# Mutating a minibinder against ApaG

The target is the Co2+/Mg2+ efflux protein ApaG from a Myxococcales bacterium.

Target sequence: MSRRQHGILVTARAQYIPEQSDPAQHRWFFAYRVRILNQGHFPAKVLRRHWVISNGRGEVEEIEGEGVIGATPWLPPTAAFEYTSFCPLPTPNGMMRGGLSLVRDDGQEFQVEIPAFELVSSEELLQ

Starting binder sequence: DPEVEANSAFLGVLQVALLKVRAQAPKKSPEVIEEKTMNVLERFLREAKANPEVSPQVPENIKEMIQVLKEKGSIDAVIKLLKSFLV

This is the structural model for those sequences.
């Protein structure tokens, strides 16, 4: 999934990690990869992220954090920042959506959305 | 970015370790869960300090998790804090 806002293009996708999962203990573990590309004409810095995570029972968790995995990447025009992280679910499937807060070099803060993407275990796909 | 990838991988393994401890909570006293949680955090703190591939922020994140455990006695509070660093 991808979305472009303020010249910033964000894509995200998830992959099920069976070797770190234990369905008998109600743990489904997913990796997800985010790419943040500045297609605009001005540099920007990623400051914060916000996630809304829903599981297969309709339960919702919200997470907010500074930066992305200890980094506040500075993105000049054409630059991209890409990272992998992990999301556990208590169900075999769910969904993530969110947003990033960024700042331009003139101090203007703005937000971009991270489009919703699904977390689906490989057991679901085989049925 | 290799440092960010290393940080994420390291904290991801910690996340799984903490979730395994939390899965024991229905069968164990809160004191046992807190002790197991502290043991995991102290082990990962030592490993993070010895790992040149992770940034110095990772040991600091773990120290903050240890402090939350001391203050609240709750593995759920520790996991919530970890998610703010990782997820």
């Amino acid at each position: 999934m991808s979305r472009r806002q303020h010249g910033i293009l964000v894509t995200a996708r998830a992959q099920y990690i069976p070797e770190q999962s234990d369905p008998a203990q109600h743990r489904w573990f997913f990796a997800y990869r985010v790419r943040i590309l500045n297609q605009g004409h001005f540099p920007a810095k990623v400051l914060r992220r916000h996630w809304v995570i829903s599981n297969g029972r309709g339960e919702v968790e919200e997470i907010e954090g500074e930066g992305v995995i200890g980094a506040t990447p500075w993105l000049p025009p054409t630059a991209a920042f890409e990272y992998t992280s992990f999301c556990p679910l208590p169900t075999p499937n769910g969904m993530m959506r969110g947003g990033l807060s960024l700042v331009r070099d003139d101090g203007q803060e703005f937000q971009v959305e991270i489009p919703a993407f699904e977390l689906v275990s490989s057991e679901e796909l085989l049925q | 970015d290799p440092e960010v990838e290393a940080n994420s991988a390291f904290l991801g393994v910690l996340q799984v370790a903490l979730l395994k401890v939390r899965a024991q909570a229905p069968k164990k006293s809160p004191e046992v869960i807190e002790e197991k949680t502290m043991n995991v955090l102290e082990r990962f703190l030592r490993e993070a300090k010895a790992n040149p591939e992770v940034s110095p922020q990772v040991p600091e994140n773990i120290k903050e998790m240890i402090q939350v455990l001391k203050e609240k006695g709750s593995i759920d509070a520790v996991i919530k804090l970890l998610k703010s660093f990782l997820v």

All structures, and all gains and losses in binding, are computed estimates rather than measurements.

## 1. E5Q, S8T and V87E

Together, E5Q, S8T and V87E greatly worsen predicted binding. In the starting binder, Glu5 on helix 1 forms a salt bridge with target Arg33, and Ser8 hydrogen-bonds to the backbone of target Thr84. The terminal Val87 rests against target Tyr32 and Ile63, a largely nonpolar setting that may suit glutamate poorly. The mutant cannot be placed reliably on the target, so the cause stays uncertain and the starting design stands.

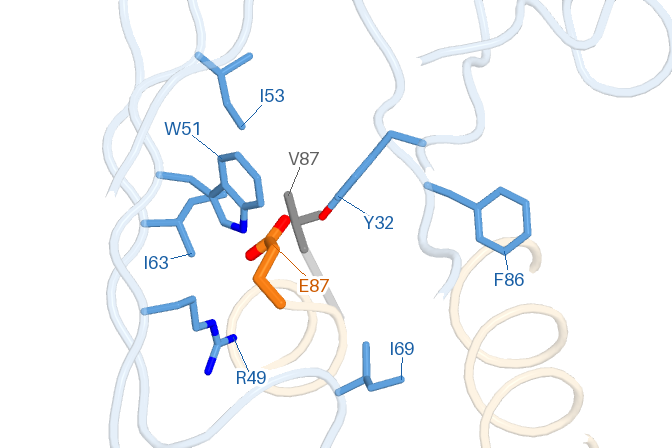
V87E, with the old side chain in gray, the new one in orange, and target residues including Tyr32, Trp51 and Ile63 in blue. Only one of the repeated predictions is pictured each time, with dashes for its possible hydrogen bonds; some don't hold up in repeat predictions, and the text doesn't count them.

## 2. E5D, K83L and F85I

For E5D, K83L and F85I, the computed effect on complex formation is a large loss. On binder helix 4, Leu83 still touches target Glu61 and Ile63 but cannot replace lysine's salt bridge to Glu61. Neither the shorter Asp5 nor Ile85 holds a lasting contact, and the binder shifts. Losing both salt bridges is a plausible cause, though no mutation is isolated here.

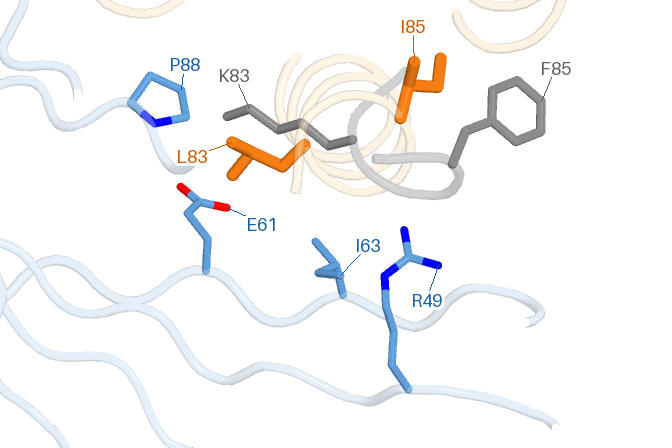
K83L and F85I beside target Arg49, Glu61, Ile63 and Pro88.

## 3. V4L

Relative to the starting design, V4L makes the predicted interaction much weaker. Binder Val4 sits against target Ile69 and Phe81, whereas leucine keeps only Ile69. Some contacts form elsewhere, but binder Asp1 leaves target Phe81 and Ser8 loses its bond to target Thr84. The longer side chain probably disturbs how helix 1 is seated.

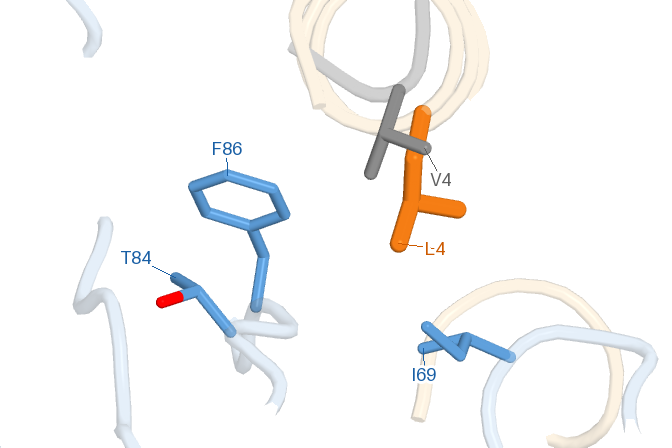
V4L near target Ile69, Thr84 and Phe86, with the old binder overlaid on the new pose.

## 4. G12Y and A23Y

The mutant with G12Y and A23Y is expected to bind far less tightly than the starting design. On binder helix 1, Gly12 grazes target Phe29 and Phe86, and Ala23 just reaches target Gln25. Tyrosine may be too bulky at either site, but there is no dependable model of the complex to confirm this.

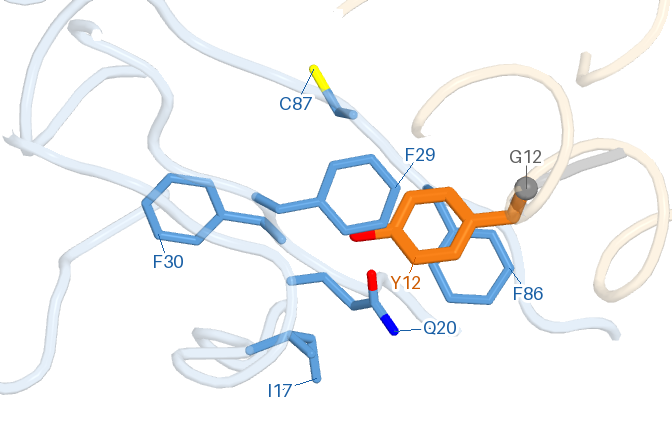
G12Y overlaid on the earlier pose, near target Gln20, Phe29 and Phe86.

## 5. A9E, Q15E and K20R

With A9E, Q15E and K20R, modelled binding falls sharply. Binder Ala9 brushes target Phe86, and Gln15 lies against target Phe29 and Pro88, so both glutamates would bring charge to a nonpolar patch. Arginine also preserves the positive charge that binder Lys20 holds near target Arg27. These are only possible liabilities, since the mutant's position is unresolved.

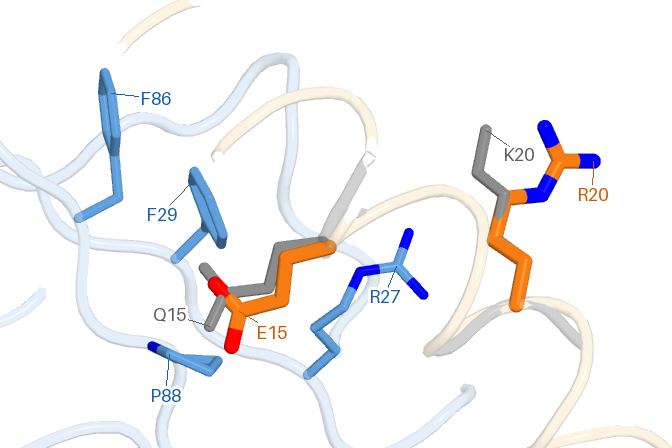
Q15E and K20R overlaid on the earlier pose, with target Arg27, Phe29, Phe86 and Pro88.

## 6. L19I

The predicted consequence of L19I is a large loss of binding. Leu19 on binder helix 1 spans target Arg27 and Pro88, while isoleucine reaches only Pro88. The binder's ends also lose contact with target Phe81 and Tyr32, although Val87 gains packing with target Trp51. The two side chains are similarly hydrophobic, which suggests that shape matters here.

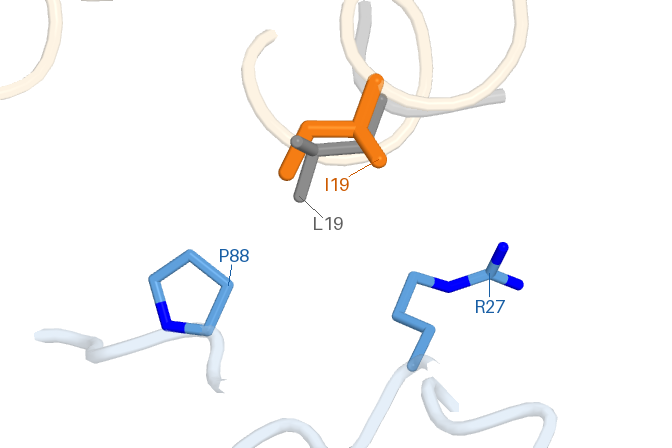
L19I beside target Arg27 and Pro88.

## 7. Q57T and V68A

Compared with the starting design, Q57T and V68A make the computed interaction stronger. Both lie on binder helix 3, and neither original residue consistently meets the target. Thr57 now touches target Gly70, while Ala68 stays out of contact. Binder Glu5 gains a hydrogen bond to the backbone of target Thr84, Ser8 replaces Val4 against target Ile69, and Val87 leans on target Trp51. The pair may adjust the overall fit, but their contributions cannot be separated. Both are carried forward.

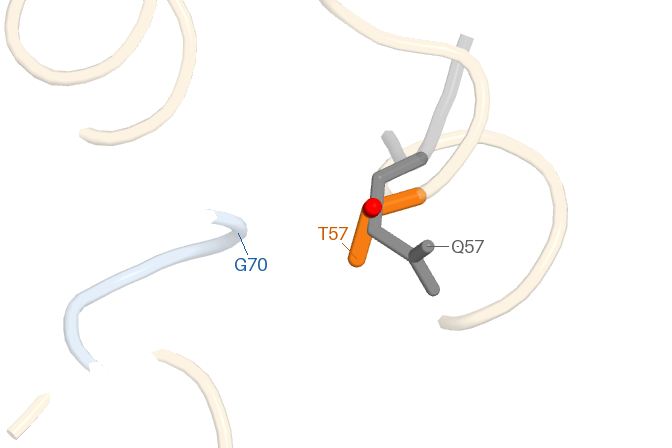
Q57T beside target Gly70.

## 8. E53N

The E53N mutant is predicted to bind much less tightly than the best design so far. Glu53 lies in a binder loop without persistent target contacts, and the mutant yields no trustworthy bound structure. The contacts do not explain this loss.

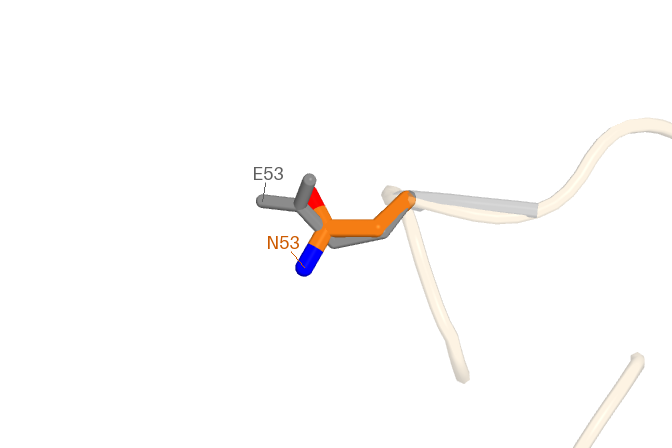
E53N overlaid on the earlier pose, with no target residue near enough to draw.

## 9. N7D

N7D on its own severely worsens predicted binding. In the best design so far, binder Asn7 hydrogen-bonds to the backbone of target Ile69. Aspartate loses this bond, perhaps because it lacks the amide's hydrogen-bond donor. The binder moves, giving up its packing against target Phe81 and its salt bridge to target Arg33.

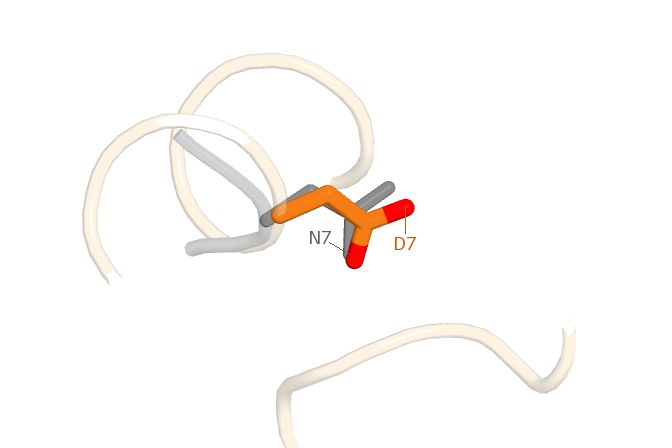
N7D with the old binder overlaid on the new pose and no target residue near enough to draw.

## 10. D1S, N7D and A77P

For D1S, N7D and A77P together, the computed effect on complex formation is a gain. Binder Ser1 keeps the contact with target Phe81, Asp7 only skims target Ile69, and position 77 on helix 4 remains out of contact. Binder Val4 regains target Ile69 and Lys83 adds a backbone hydrogen bond to target Arg49, while contacts with target Gly70 and Trp51 disappear.

Since N7D alone is harmful, D1S, A77P or both apparently offset its cost or change its effect. All three mutations are carried forward.

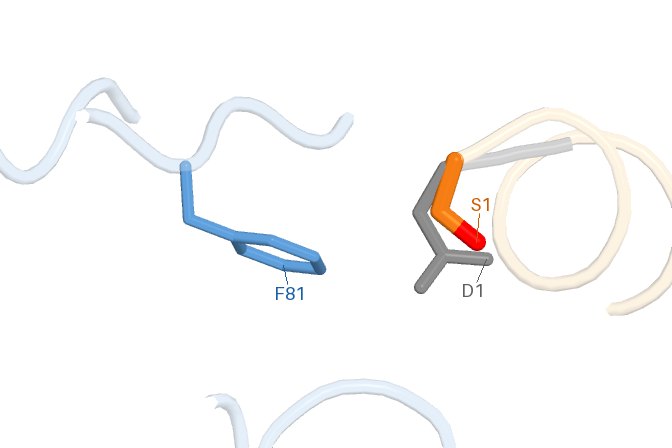
D1S beside target Phe81.

## 11. L19E

Relative to the best design so far, L19E makes the modelled interaction far weaker. Binder Leu19 lies against target Arg27 and Pro88. Glutamate could in principle pair with the arginine, yet no convincing complex emerges. Taken with L19I, this suggests that the site favors leucine's particular nonpolar shape over a complementary charge.

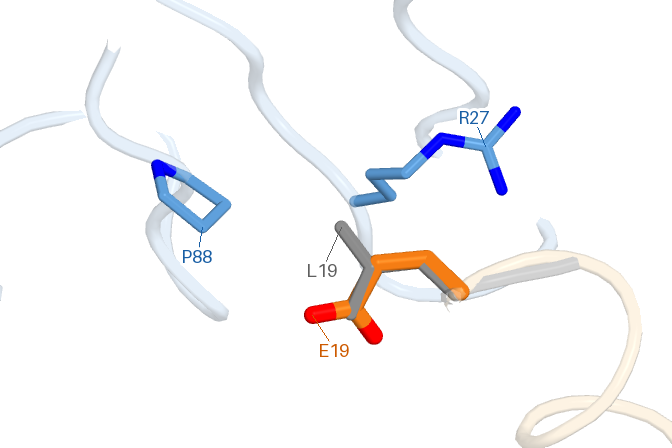
L19E overlaid on the earlier pose, with target Arg27 and Pro88.

## 12. E5Y, Q15L and K83Q

The mutant carrying E5Y, Q15L and K83Q is expected to bind far less tightly than the best design so far. The binder shifts, and Tyr5 meets target Phe86 in place of glutamate's partners Arg33, Tyr83 and Thr84. Gln83 retains only target Ile63, and Leu15 only target Pro88. As in mutant 2, both salt bridges are gone, which may mask any effect of Q15L.

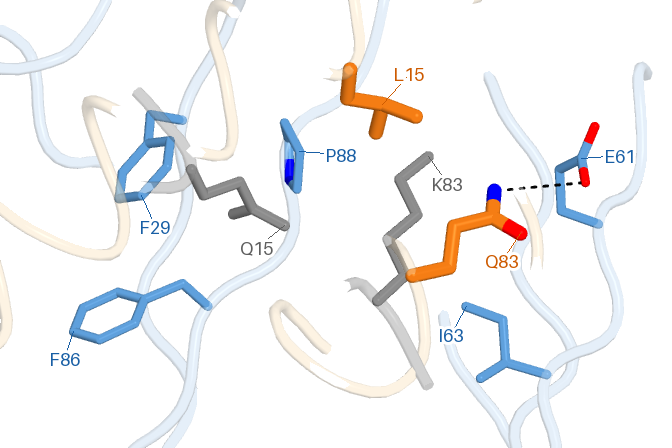
K83Q and Q15L with target Phe29, Glu61, Ile63, Phe86 and Pro88.

## 13. D7G and S84T

With D7G and S84T, predicted binding drops steeply. On helix 4, Thr84 preserves serine's backbone hydrogen bond to target Arg49. Gly7 loses a faint contact with target Ile69, binder Val4 leaves target Phe81, and Glu5 parts from target Tyr83 and the Thr84 backbone. Flexible glycine may loosen helix 1, although the threonine could also contribute.

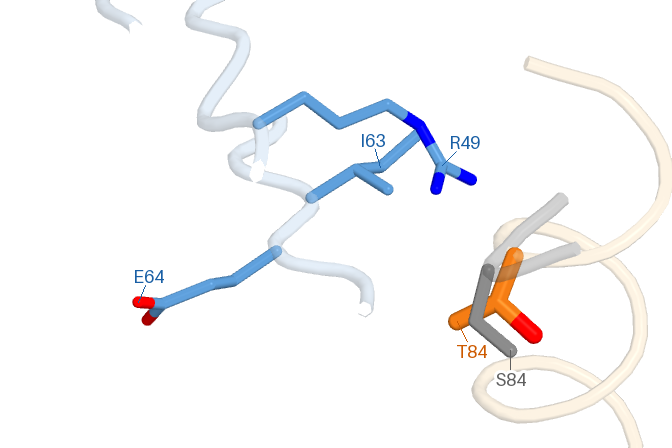
S84T beside target Arg49, Ile63 and Glu64.

## 14. V4F, G12M and L86S

The computed result of V4F, G12M and L86S is a large loss of binding. Binder Phe4 keeps target Phe81 and trades Ile69 for Ala71, Met12 reaches target Gln20, Phe29 and Phe86, and Ser86 retains the backbone hydrogen bond to target Ser85. However, binder Glu5 loses its links to target Arg33, Tyr83 and Thr84. The added packing seems not to repay the loss of that anchor.

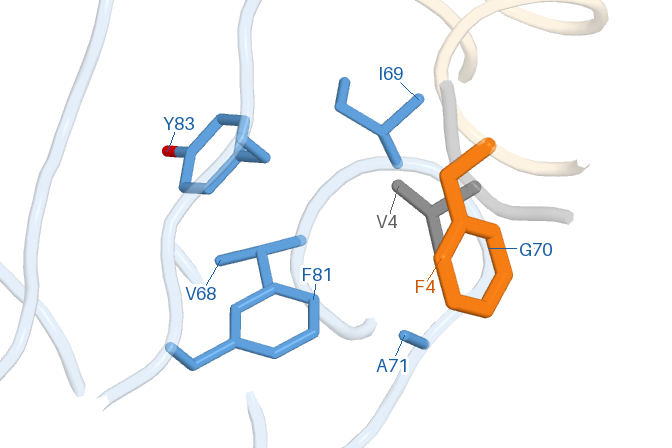
V4F among target residues including Ile69, Ala71, Phe81 and Tyr83.

## 15. S84Y and L86D

Against the best design so far, S84Y and L86D make the predicted interaction much weaker. Binder Ser84 and Leu86 form backbone hydrogen bonds to target Arg49 and Ser85, respectively. A large ring or a new charge could upset the end of helix 4, but the mutant's placement is too uncertain to tell.

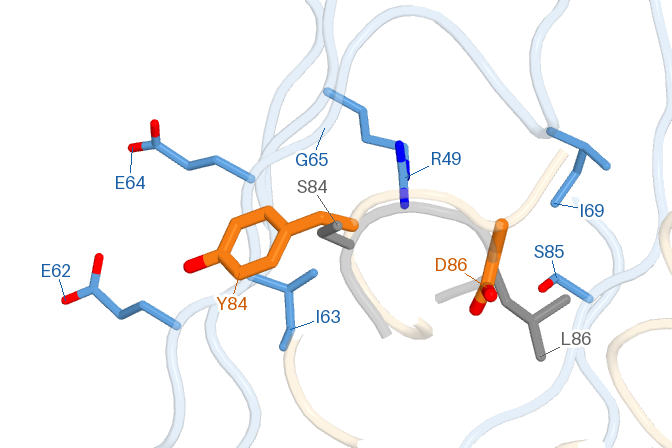
S84Y and L86D overlaid on the earlier pose, near target Arg49, Ile63, Ile69 and Ser85.

## 16. K83I

The K83I mutant is modelled to bind far less tightly than the best design so far. Isoleucine still contacts target Glu61 and Ile63, but the salt bridge to Glu61 and the backbone hydrogen bond to target Arg49 are lost. The binder shifts, and helix 1 loses contacts with target Arg33, Ile69 and Phe81. This single mutation supports what mutants 2 and 12 suggest: packing at position 83 does not substitute for lysine's charge.

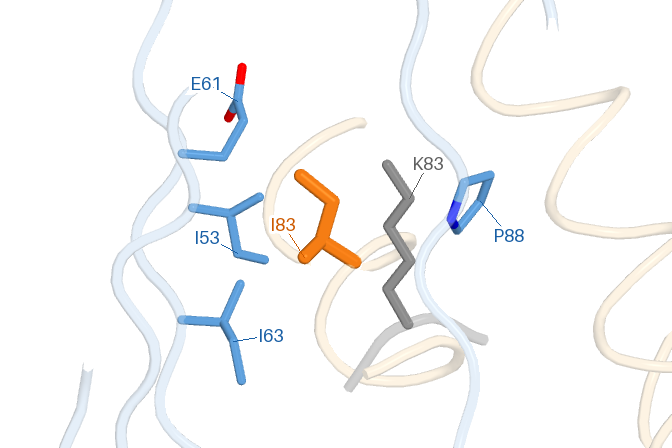
K83I beside target Ile53, Glu61, Ile63 and Pro88.

## 17. Q15L

Q15L alone improves predicted binding. Like the glutamine it replaces, binder Leu15 lies against target Phe29 and Pro88, and its nonpolar side chain probably suits those rings better. Binder Glu5 also adds a hydrogen bond to target Thr84. The loss in mutant 12 therefore likely comes from E5Y, K83Q or both. Q15L is kept.

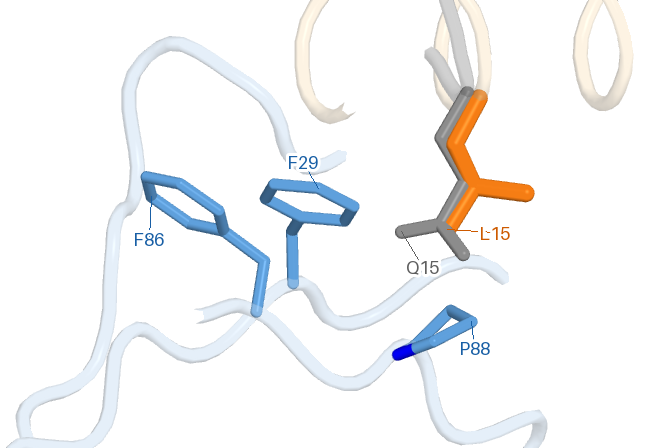
Q15L beside target Phe29, Phe86 and Pro88.

## The final design and what the predictions favor

Mutant 17 is the best design overall, carrying D1S, N7D, Q15L, Q57T, V68A and A77P. Its predicted binding is far better than that of the starting design, and its interface is modelled with confidence.

Final binder sequence: SPEVEADSAFLGVLLVALLKVRAQAPKKSPEVIEEKTMNVLERFLREAKANPEVSPTVPENIKEMIQALKEKGSIDPVIKLLKSFLV

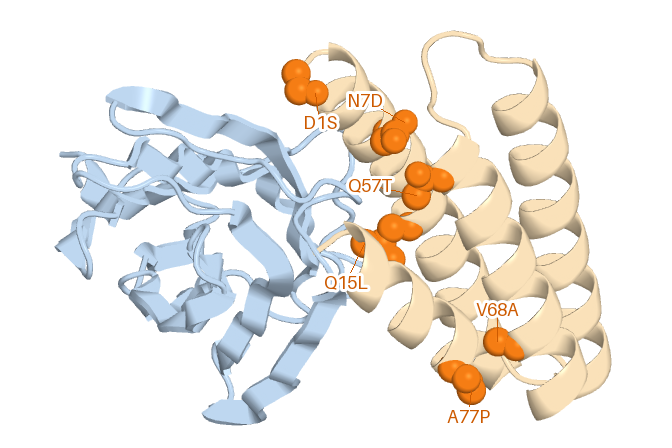
The whole final complex, with the target in pale blue, the binder in pale orange, and side chains that differ from the start as orange spheres.

The predictions favor a binder that holds ApaG through helices 1 and 4, each with a charged anchor. Binder Glu5 pairs with target Arg33 and hydrogen-bonds to target Thr84, while binder Lys83 pairs with target Glu61. Every mutant that replaces either fares far worse, though only Lys83 is changed alone.

Along helix 1, the models favor closely fitted side chains: a compact valine at position 4 against target Ile69 and Phe81, a small hydrogen-bonding serine at 8 by target Thr84, and leucines at 15 and 19 around target Pro88. Binder Val16 adds packing against target Gln20 and Phe29. At the C-terminus, binder residues 83, 84, 86 and 87 supply backbone hydrogen bonds to target Arg49 or Ser85, and nonpolar Val87 meets target Ile63 and Cys87.

The clearest changes to avoid are removing the charge at binder position 83, adding one at 19, and the seemingly mild V4L, L19I and E53N. Bulky residues at 12 and acidic ones at 9, 15, 86 or 87 are also suspect, but appear only alongside other mutations. Aspartate at 7 is disfavored alone and favored only in the company of Ser1 and Pro77.